# Reading a minibinder interface, swap by swap

The target is an isochorismatase-like domain-containing protein from Ostreococcus: MNRADKIDPASPRLHVWVCDIQEKFSSAVAGFDHVAHNTSTMLRAIDAMQSGWGTRVIMTEQVPEKLGPTVASVRDAARAVAGARRHRVSKTAFSMYDVGKAFVGRNSLDEAPVRHVVVGLEAHVCVVQTVLDLLANEPNGVVYVCVDAVSSIRLEDRAVALRRMERAGAILTCTESVVFEMMGDANHPQFRAVSKIVREGATNKPTDCAPLPSI

The starting binder has 92 residues: SKYKQSKLWNDDKVSLKELDEEDIINIIKAAFGEGSESYEKAKKIFLEYRKKGKTVGEFIEEIEKELGADAVDKLDQKMVHFVLEQEKKEKQ

Folding the sequences together gives this model.
């Protein structure tokens, strides 16, 4: 059992990697609306938690002149995160790390680990390559993948990618677990505000497509 | 290190005096185009804030205020290009 896999509110260095949640994927990717909804809900919950976290949001767009911009709900939520340094960059490489390495900053073993939370599309293309690059190049980092916020055009490819990432050392989690691990305690001053966002997110889940499979 | 400027750029508490002036002016030029209104404003803010010892965070806030969030995105995109070009030079 790996006791080091919890996001620790006493060590608040968080990088949220938002991979290619772009308009042209909306009709092709299985569960796209769930990925966008769960991502935006997580980001709004992080925002409501307030400053004090060393949060960085890295948002990539794959060839946006062809695939369109990040969907508005995700783009707006990412920009609104209080106290965060926010980056929106385009890429042609599949891995976000190709461009995102410019923004990771120092991550020496003498410092508290960075918690890298990865969401987006496609699980078996850009997401998996990003996770593998983070595991290989950021040794003082812990890499998480939110299973409720990653997908692919085909769910079979998502399933294989999740297994591969976990086997490589990434921690499979969900957007709600990330939020409440950051909070740590129901006595947190922002507990009611964060809980409200999470509950509204659960109530307002997309109904026009099947939920993403667990596992 | 080949990432020294980007690492400093990404630390909001770092004084602009620690950044290489010419590298940052070249990034501003690449982002906005020499001679443009955005270039002249961004360059002026950078040089004034650097002289006063203001931080990267204060500079980014002022750029967003004066030129908008899209201007910050352009600077970040050109910082990426700077890092990738440094990697190419080391590989050759």
């Amino acid at each position: 059992m790996n006791r080091a896999d919890k996001i620790d509110p006493a060590s608040p260095r968080l990088h949220v990697w938002v991979c290619d949640i772009q308009e042209k994927f909306s009709s092709a990717v299985a569960g796209f609306d769930h990925v966008a909804h769960n991502t935006s809900t997580m980001l709004r919950a992080i925002d409501a938690m307030q400053s004090g976290w060393g949060t960085r949001v890295i948002m990539t767009e794959q060839v946006p002149e062809k695939l369109g911009p990040t969907v508005a709900s995700v783009r707006d939520a990412a920009r609104a995160v209080a106290g965060a340094r926010r980056h929106r960059v385009s890429k042609t490489a599949f891995s976000m790390y190709d461009v995102g390495k410019a923004f990771v900053g120092r991550n020496s073993l003498d410092e508290a680990p960075v918690r890298h939370v990865v969401v987006g599309l496609e699980a078996h293309v850009c997401v998996v390559q990003t996770v593998l690059d983070l595991l290989a190049n950021e040794p003082n980092g812990v890499v998480y993948v939110c299973v409720d916020a990653v997908s692919s055009i085909r769910l079979e490819d998502r399933a294989v990618a999740l297994r591969r990432m976990e086997r490589a050392g990434a921690i499979l989690t969900c957007t709600e677990s990330v939020v409440f691990e950051m909070m740590g305690d129901a006595n947190h001053p922002q507990f009611r505000a964060v809980s409200k966002i999470v509950r509204e997110g659960a109530t307002n889940k997309p109904t026009d497509c099947a939920p993403l499979p667990s596992i | 290190s080949k990432y020294k400027q980007s690492k400093l750029w990404n630390d909001d508490k770092v004084s602009l005096k620690e950044l290489d002036e010419e590298d940052i002016i070249n990034i501003i030029k690449a982002a906005f185009g020499e001679g443009s209104e955005s270039y002249e404003k961004a360059k002026k803010i950078f040089l004034e804030y650097r002289k006063k010892g203001k931080t990267v965070g204060e500079f980014i806030e002022e750029i967003e205020k004066e030129l908008g969030a899209d201007a910050v995105d352009k600077l970040d995109q050109k910082m990426v290009h700077f890092v990738l070009e440094q990697e190419k030079k080391e590989k050759q």

The target's site pairs a strand running from Arg85 to Ser90 with a helix carrying Asp98, Val99, Lys101, Ala102 and Phe103. The loop from Val104 to Arg106 follows, and Arg56 and Arg79 add more positive charge. The binder approaches mainly with its first and fifth helices.

Every structure and binding effect here is computed, and none has been measured.

## 1. D12R and D73Q

The binder's Asp12, in a loop, forms a salt bridge with target Arg85, while Asp73, on helix 5, pairs with target Arg79. Swapping both is predicted to impair binding severely, and no reliable pose emerges. Removing acids and adding an arginine probably suits this positive surface poorly, though the blame can't be divided.

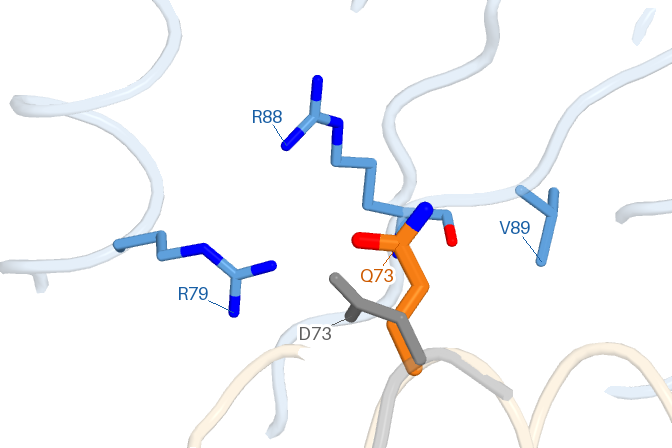
D73Q laid onto the earlier pose near target Arg79, Arg88 and Val89, with the old side chain gray, the new one orange and target residues blue. Only one of the repeated predictions is pictured each time, with dashes for its possible hydrogen bonds; the text follows the consensus of the predictions, so the two can differ.

## 2. D12E and Q77T

Asp12 pairs with the target's Arg85; Gln77, on helix 5, rests against its Val89 and hydrogen-bonds to its Ser90. The design scores level with the start, which stays the running best.

The binder shifts. Glu12 bridges target Arg56 and Arg85, Thr77 leans on target His87, and helix 1 gains contacts with target Lys101. These may offset the lost bonds to Ser90, Arg79 and Arg86.

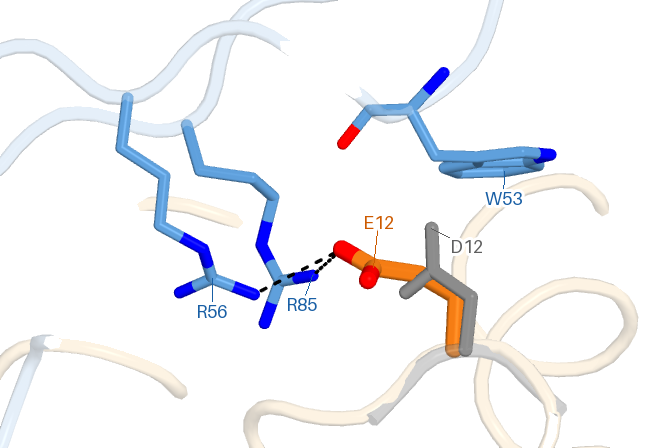
D12E near target Trp53, Arg56 and Arg85, with the old binder laid onto the new pose.

## 3. N10Q and E87Q

Asn10, on helix 1, hydrogen-bonds to the target's Arg56 and Ala102 backbone and touches its Phe103. The binder's Glu87, on helix 5, pairs with target Lys101. This design is predicted to bind much more weakly.

Gln10 keeps those partners, but Gln87 hardly reaches Lys101, and binder Gln77 loses its bonds to Ser90. Either the missing charge or the longer side chain at 10 could be unsettling the fit.

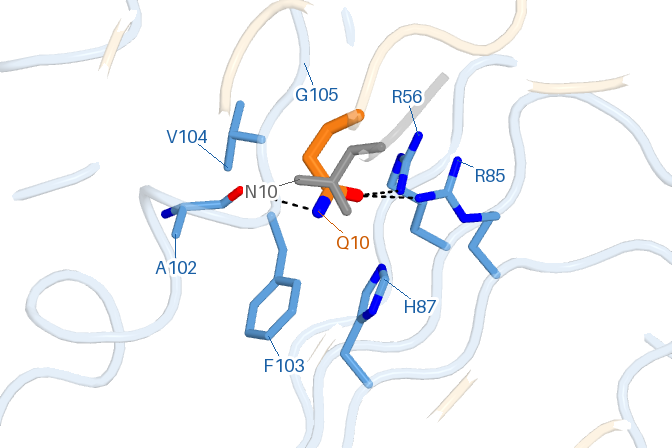
N10Q among target Arg56, Arg85, Ala102 and Phe103.

## 4. V80A

Val80, on helix 5, sits against the target's Val99 and Phe103. Trimming it to alanine is expected to help, giving a new running best.

Ala80 touches both residues still, and binder Leu84 now meets target Asp98. Alanine favors helices more than valine does, and its small size may let this helix settle closer.

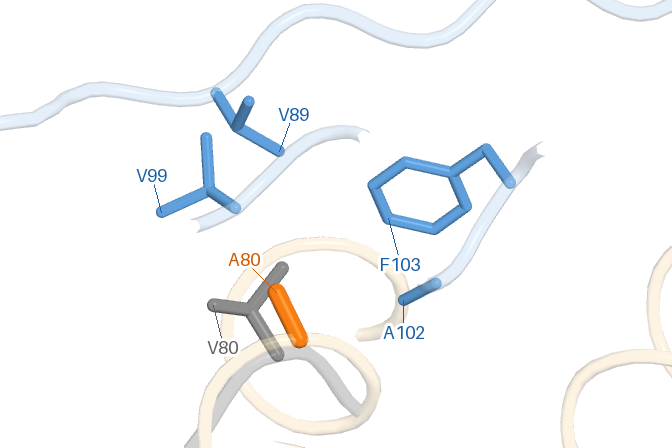
V80A beside target Val89, Val99, Ala102 and Phe103.

## 5. E64K and L84D

Glu64, on helix 4, forms a salt bridge with target Arg86, and the binder's Leu84 lies against target Asp98. The swaps score far below the running best, and the complex can't be placed with confidence. Each puts like charges together, so repulsion at either spot is plausible.

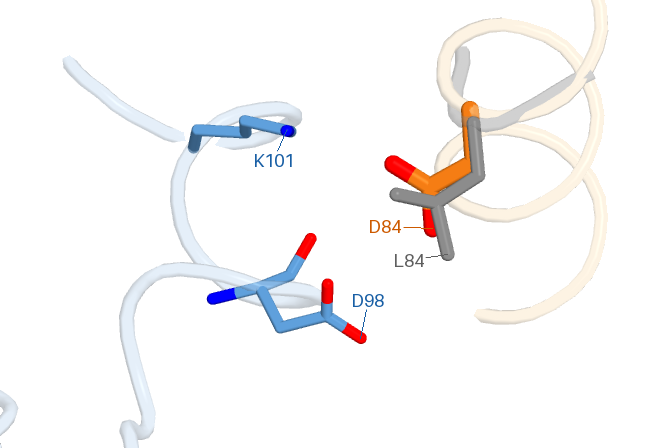
L84D laid onto the earlier pose, near target Asp98 and Lys101.

## 6. Q77L

The binder's Gln77 contacts target Val89 and bonds to both the backbone and side chain of Ser90. Leucine here is predicted to impair binding badly.

Leu77 can't make those bonds and only grazes Val89, while contacts around helix 1 rearrange. The amide probably anchors this pose. Threonine was tolerated in design 2, but with a second swap and a shifted pose.

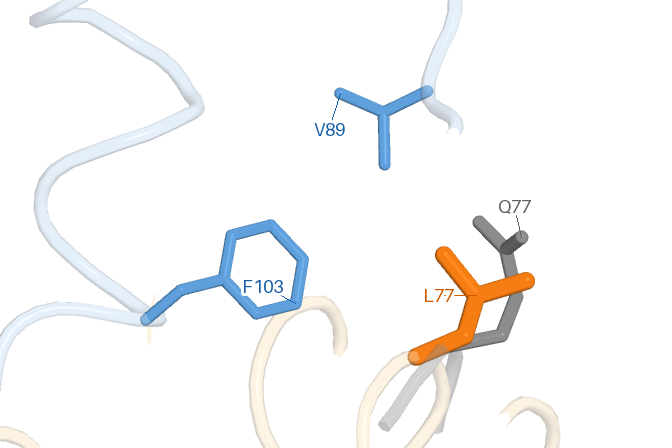
Q77L near target Val89 and Phe103, with the old binder laid onto the new pose.

## 7. A69Y

Ala69, on helix 5, just brushes the target's Arg79. Tyrosine leaves predicted binding essentially unchanged and isn't kept. Its ring does lie against Arg79, but a contact with a flexible arginine at the rim may be worth little.

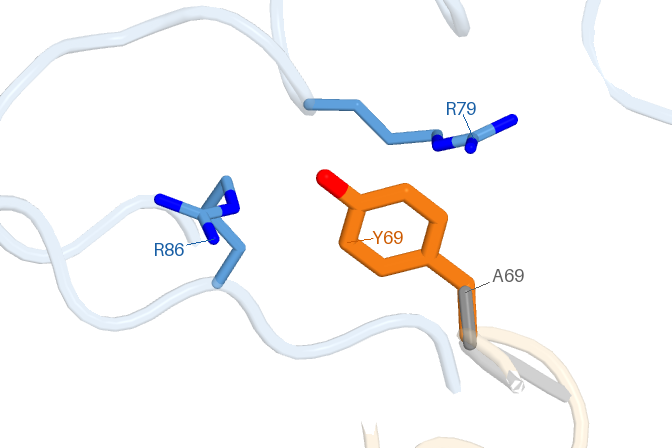
A69Y near target Arg79 and Arg86.

## 8. D76H

Asp76, on helix 5, hydrogen-bonds to target His87 and nestles against Phe103. With histidine there, the design scores below the running best.

His76 retains those contacts and reaches the target's Gly83 and Ala84, yet helix 1 loses hydrogen bonds to target Arg56, Arg85 and Val104. A small acid may fit this spot in a way the ring can't.

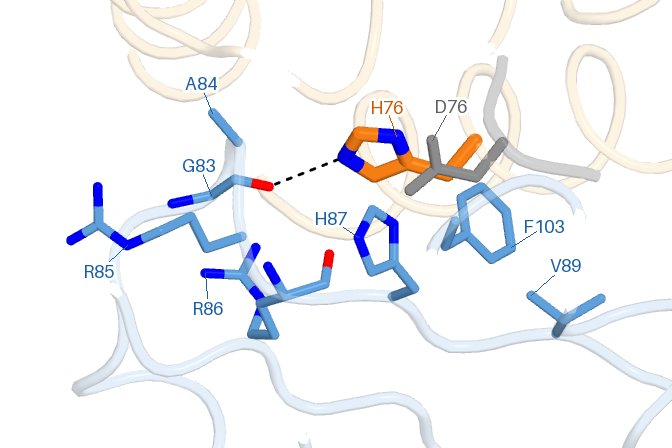
D76H with target Gly83, Ala84, His87 and Phe103.

## 9. K7Q and M79I

Lys7, on helix 1, bonds to the backbone of target Val104, and the binder's Met79, on helix 5, touches target Phe103. The pair is predicted to improve binding, and both swaps carry forward.

Gln7 lies along the target's Gly105 and Arg106, while Ile79 stays on Phe103. Shedding a positive charge near Arg106 could help, as could a less flexible hydrophobic side chain; neither is tested alone.

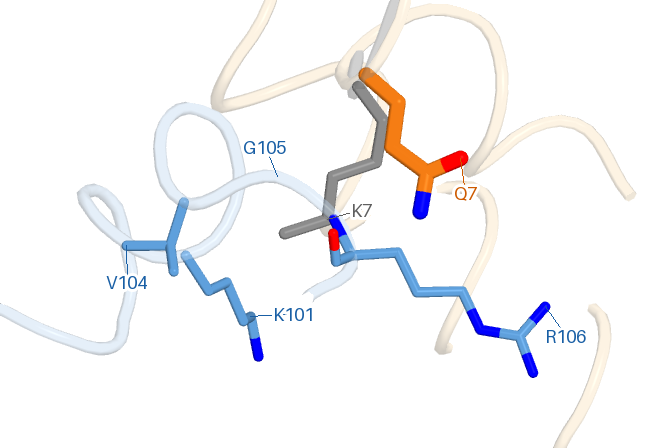
K7Q beside target Lys101, Val104, Gly105 and Arg106.

## 10. S15N and L84N

The binder's Ser15, in a loop, has no lasting target contact, and its Leu84 rests on target Asp98. These swaps are expected to hurt.

Asn15 is just as detached. Asn84 hydrogen-bonds to target Lys101 and the Asp98 backbone, but binder Asn10 loses a bond to Arg56 and Gln77 slips off Val89. Polar bonds that compete with water may be a poor trade for leucine's packing.

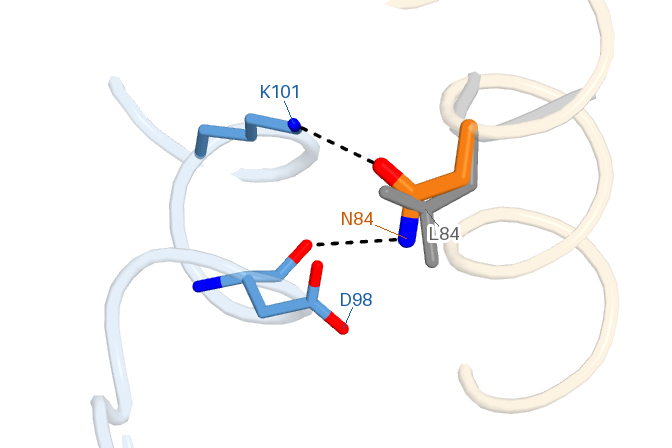
L84N near target Asp98 and Lys101.

## 11. Q5F and G57A

Neither Gln5, on helix 1, nor Gly57, on helix 4, touches the target consistently. The design is predicted to bind more tightly and becomes the running best.

Phe5 makes no regular contact, Ala57 only skims target Arg85, and binder Asn10 adds a contact with target Val104. That explains little. Replacing a helical glycine may steady the binder, but the credit can't be assigned.

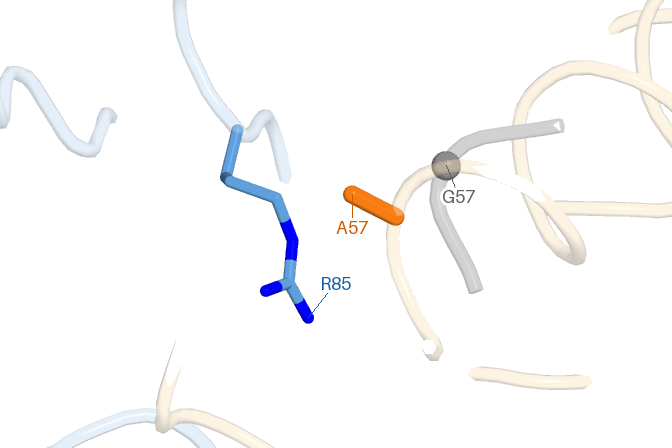
G57A near target Arg85.

## 12. E87D

The binder's Glu87 lies against target Lys101 and forms a salt bridge with it. Aspartate scores about the same, so glutamate stays. The shorter acid keeps the bridge, and binder Val83 picks up contact with Lys101, suggesting that charge matters more than length here.

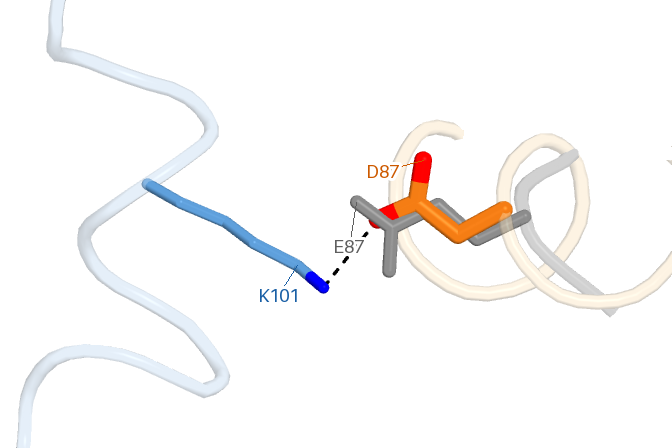
E87D facing target Lys101.

## 13. D76A and A80I

Asp76 bonds to the target's His87, and Ala80 sits on its Val99 and Phe103. Swapping both is expected to hurt a great deal.

Ala76 still touches His87 but loses the hydrogen bond. Ile80 spreads onto target Val89 and Ala102, while binder Asn10 and Glu87 lose packing. Bulk at 80 may prop the helix away, in keeping with design 4, though the lost acid could matter as much.

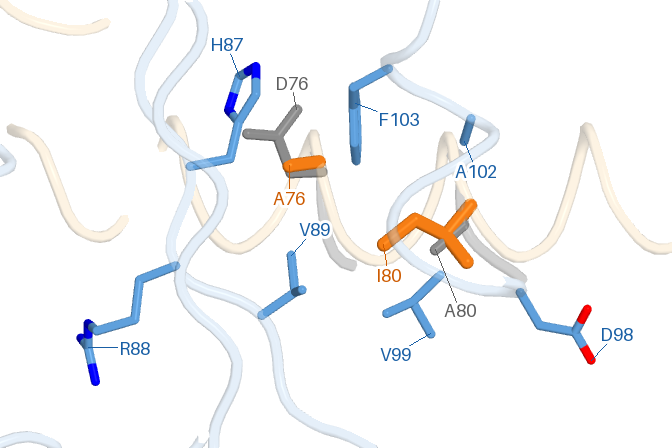
D76A and A80I with target His87, Val89, Val99, Ala102 and Phe103.

## 14. N10I and D76H

Asn10 ties the target's Arg56 to its Ala102–Gly105 stretch, and Asp76 bonds to its His87. This design scores far below the running best.

Ile10 touches only Phe103, with its hydrogen bonds gone. His76 bonds to target His87 and the Arg86 backbone. Histidine alone scored lower in design 8, and losing the Asn10 network probably deepens the drop.

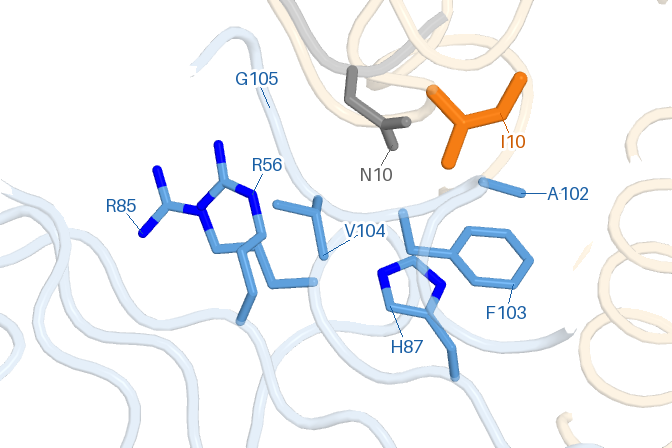
N10I among target Arg56, Ala102, Phe103, Val104 and Gly105.

## 15. Q77S and I79L

The binder's Gln77 holds target Val89 and Ser90, and its Ile79 leans on target Phe103. Together the swaps are predicted to impair binding.

Ser77 makes no bond to Ser90 and scarcely meets Val89. Leu79 adds target Ala102, but binder Ala80 loses Phe103. Serine's short reach is a likely cause, though leucine may contribute.

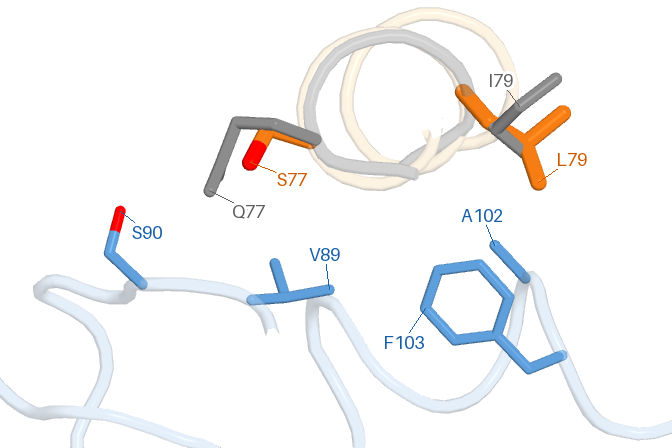
Q77S and I79L near target Val89, Ser90, Ala102 and Phe103.

## 16. D12F

The binder's Asp12 makes its salt bridge with target Arg85. With phenylalanine, the design is predicted to bind more weakly. The ring finds no stable partner, so the lost charge pair is the simplest explanation, consistent with glutamate being tolerated in design 2.

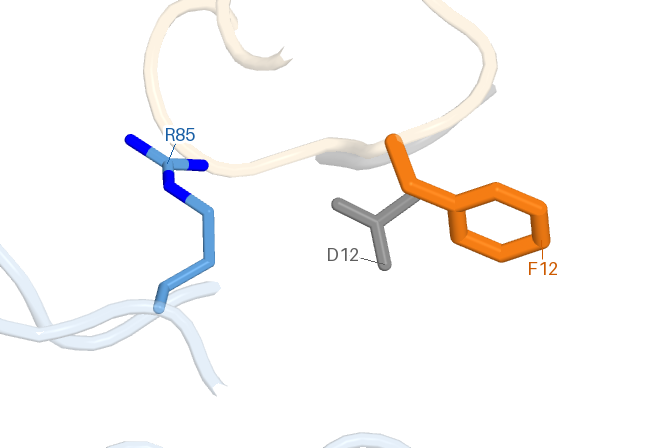
D12F near target Arg85.

## 17. D76W

Asp76 sits against the target's His87 and Phe103, bonding to the histidine. Tryptophan is expected to hurt sharply.

Trp76 touches both but trades that bond for one to the backbone of target Arg86, and binder Ser6 leaves target Ala102. Since every replacement at 76 appears in a lower-scoring design, aspartate's compact shape and charge probably both count.

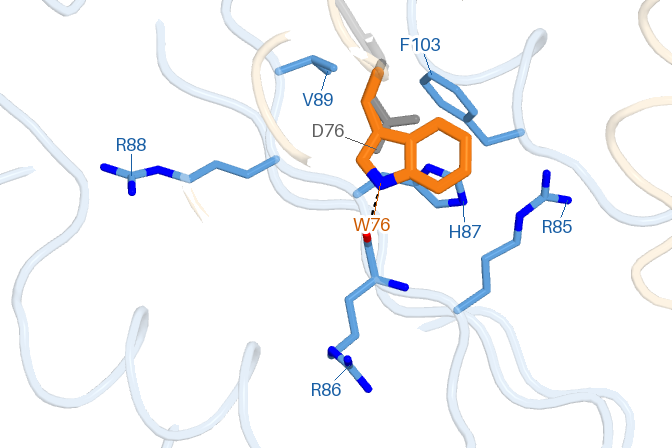
D76W with target Arg86, His87 and Phe103.

## What this target wants

Design 11 is the overall best. It carries Q5F, K7Q, G57A, M79I and V80A, and is predicted to bind far more tightly than the start, with a confidently modelled interface.

Its sequence is: SKYKFSQLWNDDKVSLKELDEEDIINIIKAAFGEGSESYEKAKKIFLEYRKKGKTVAEFIEEIEKELGADAVDKLDQKIAHFVLEQEKKEKQ

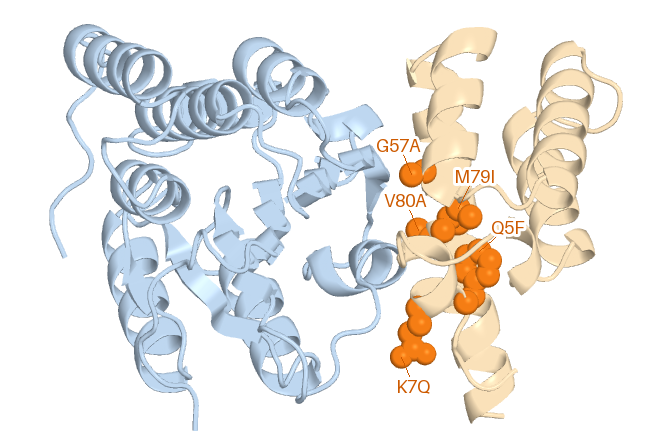
The final complex, with the target pale blue, the binder pale orange and side chains that differ from the start as orange spheres.

The predictions favor a compact hydrophobic center on helix 5: a small alanine at 80 against target Val99 and Phe103, flanked by Ile79 on Phe103, Val83 on Ala102 and Leu84 on Asp98. Around it, they favor well-fitted polar side chains, with Asn10 bonding to target Arg56 and Ala102, Asp76 to His87, and Gln77 to Ser90.

At the edges, the better-scoring designs keep acids at binder positions 12, 64 and 87, facing target Arg85, Arg86 and Lys101, with some latitude in length at 12 and 87. Neutral Gln7 lies beside target Arg106.

The predictions argue against facing like charges, rings at 76, bulk at 80, and hydrophobic replacements at 10, 12 or 77, though several of these lessons rest on paired swaps. Extra contacts alone are a poor guide, since they often come at the cost of others.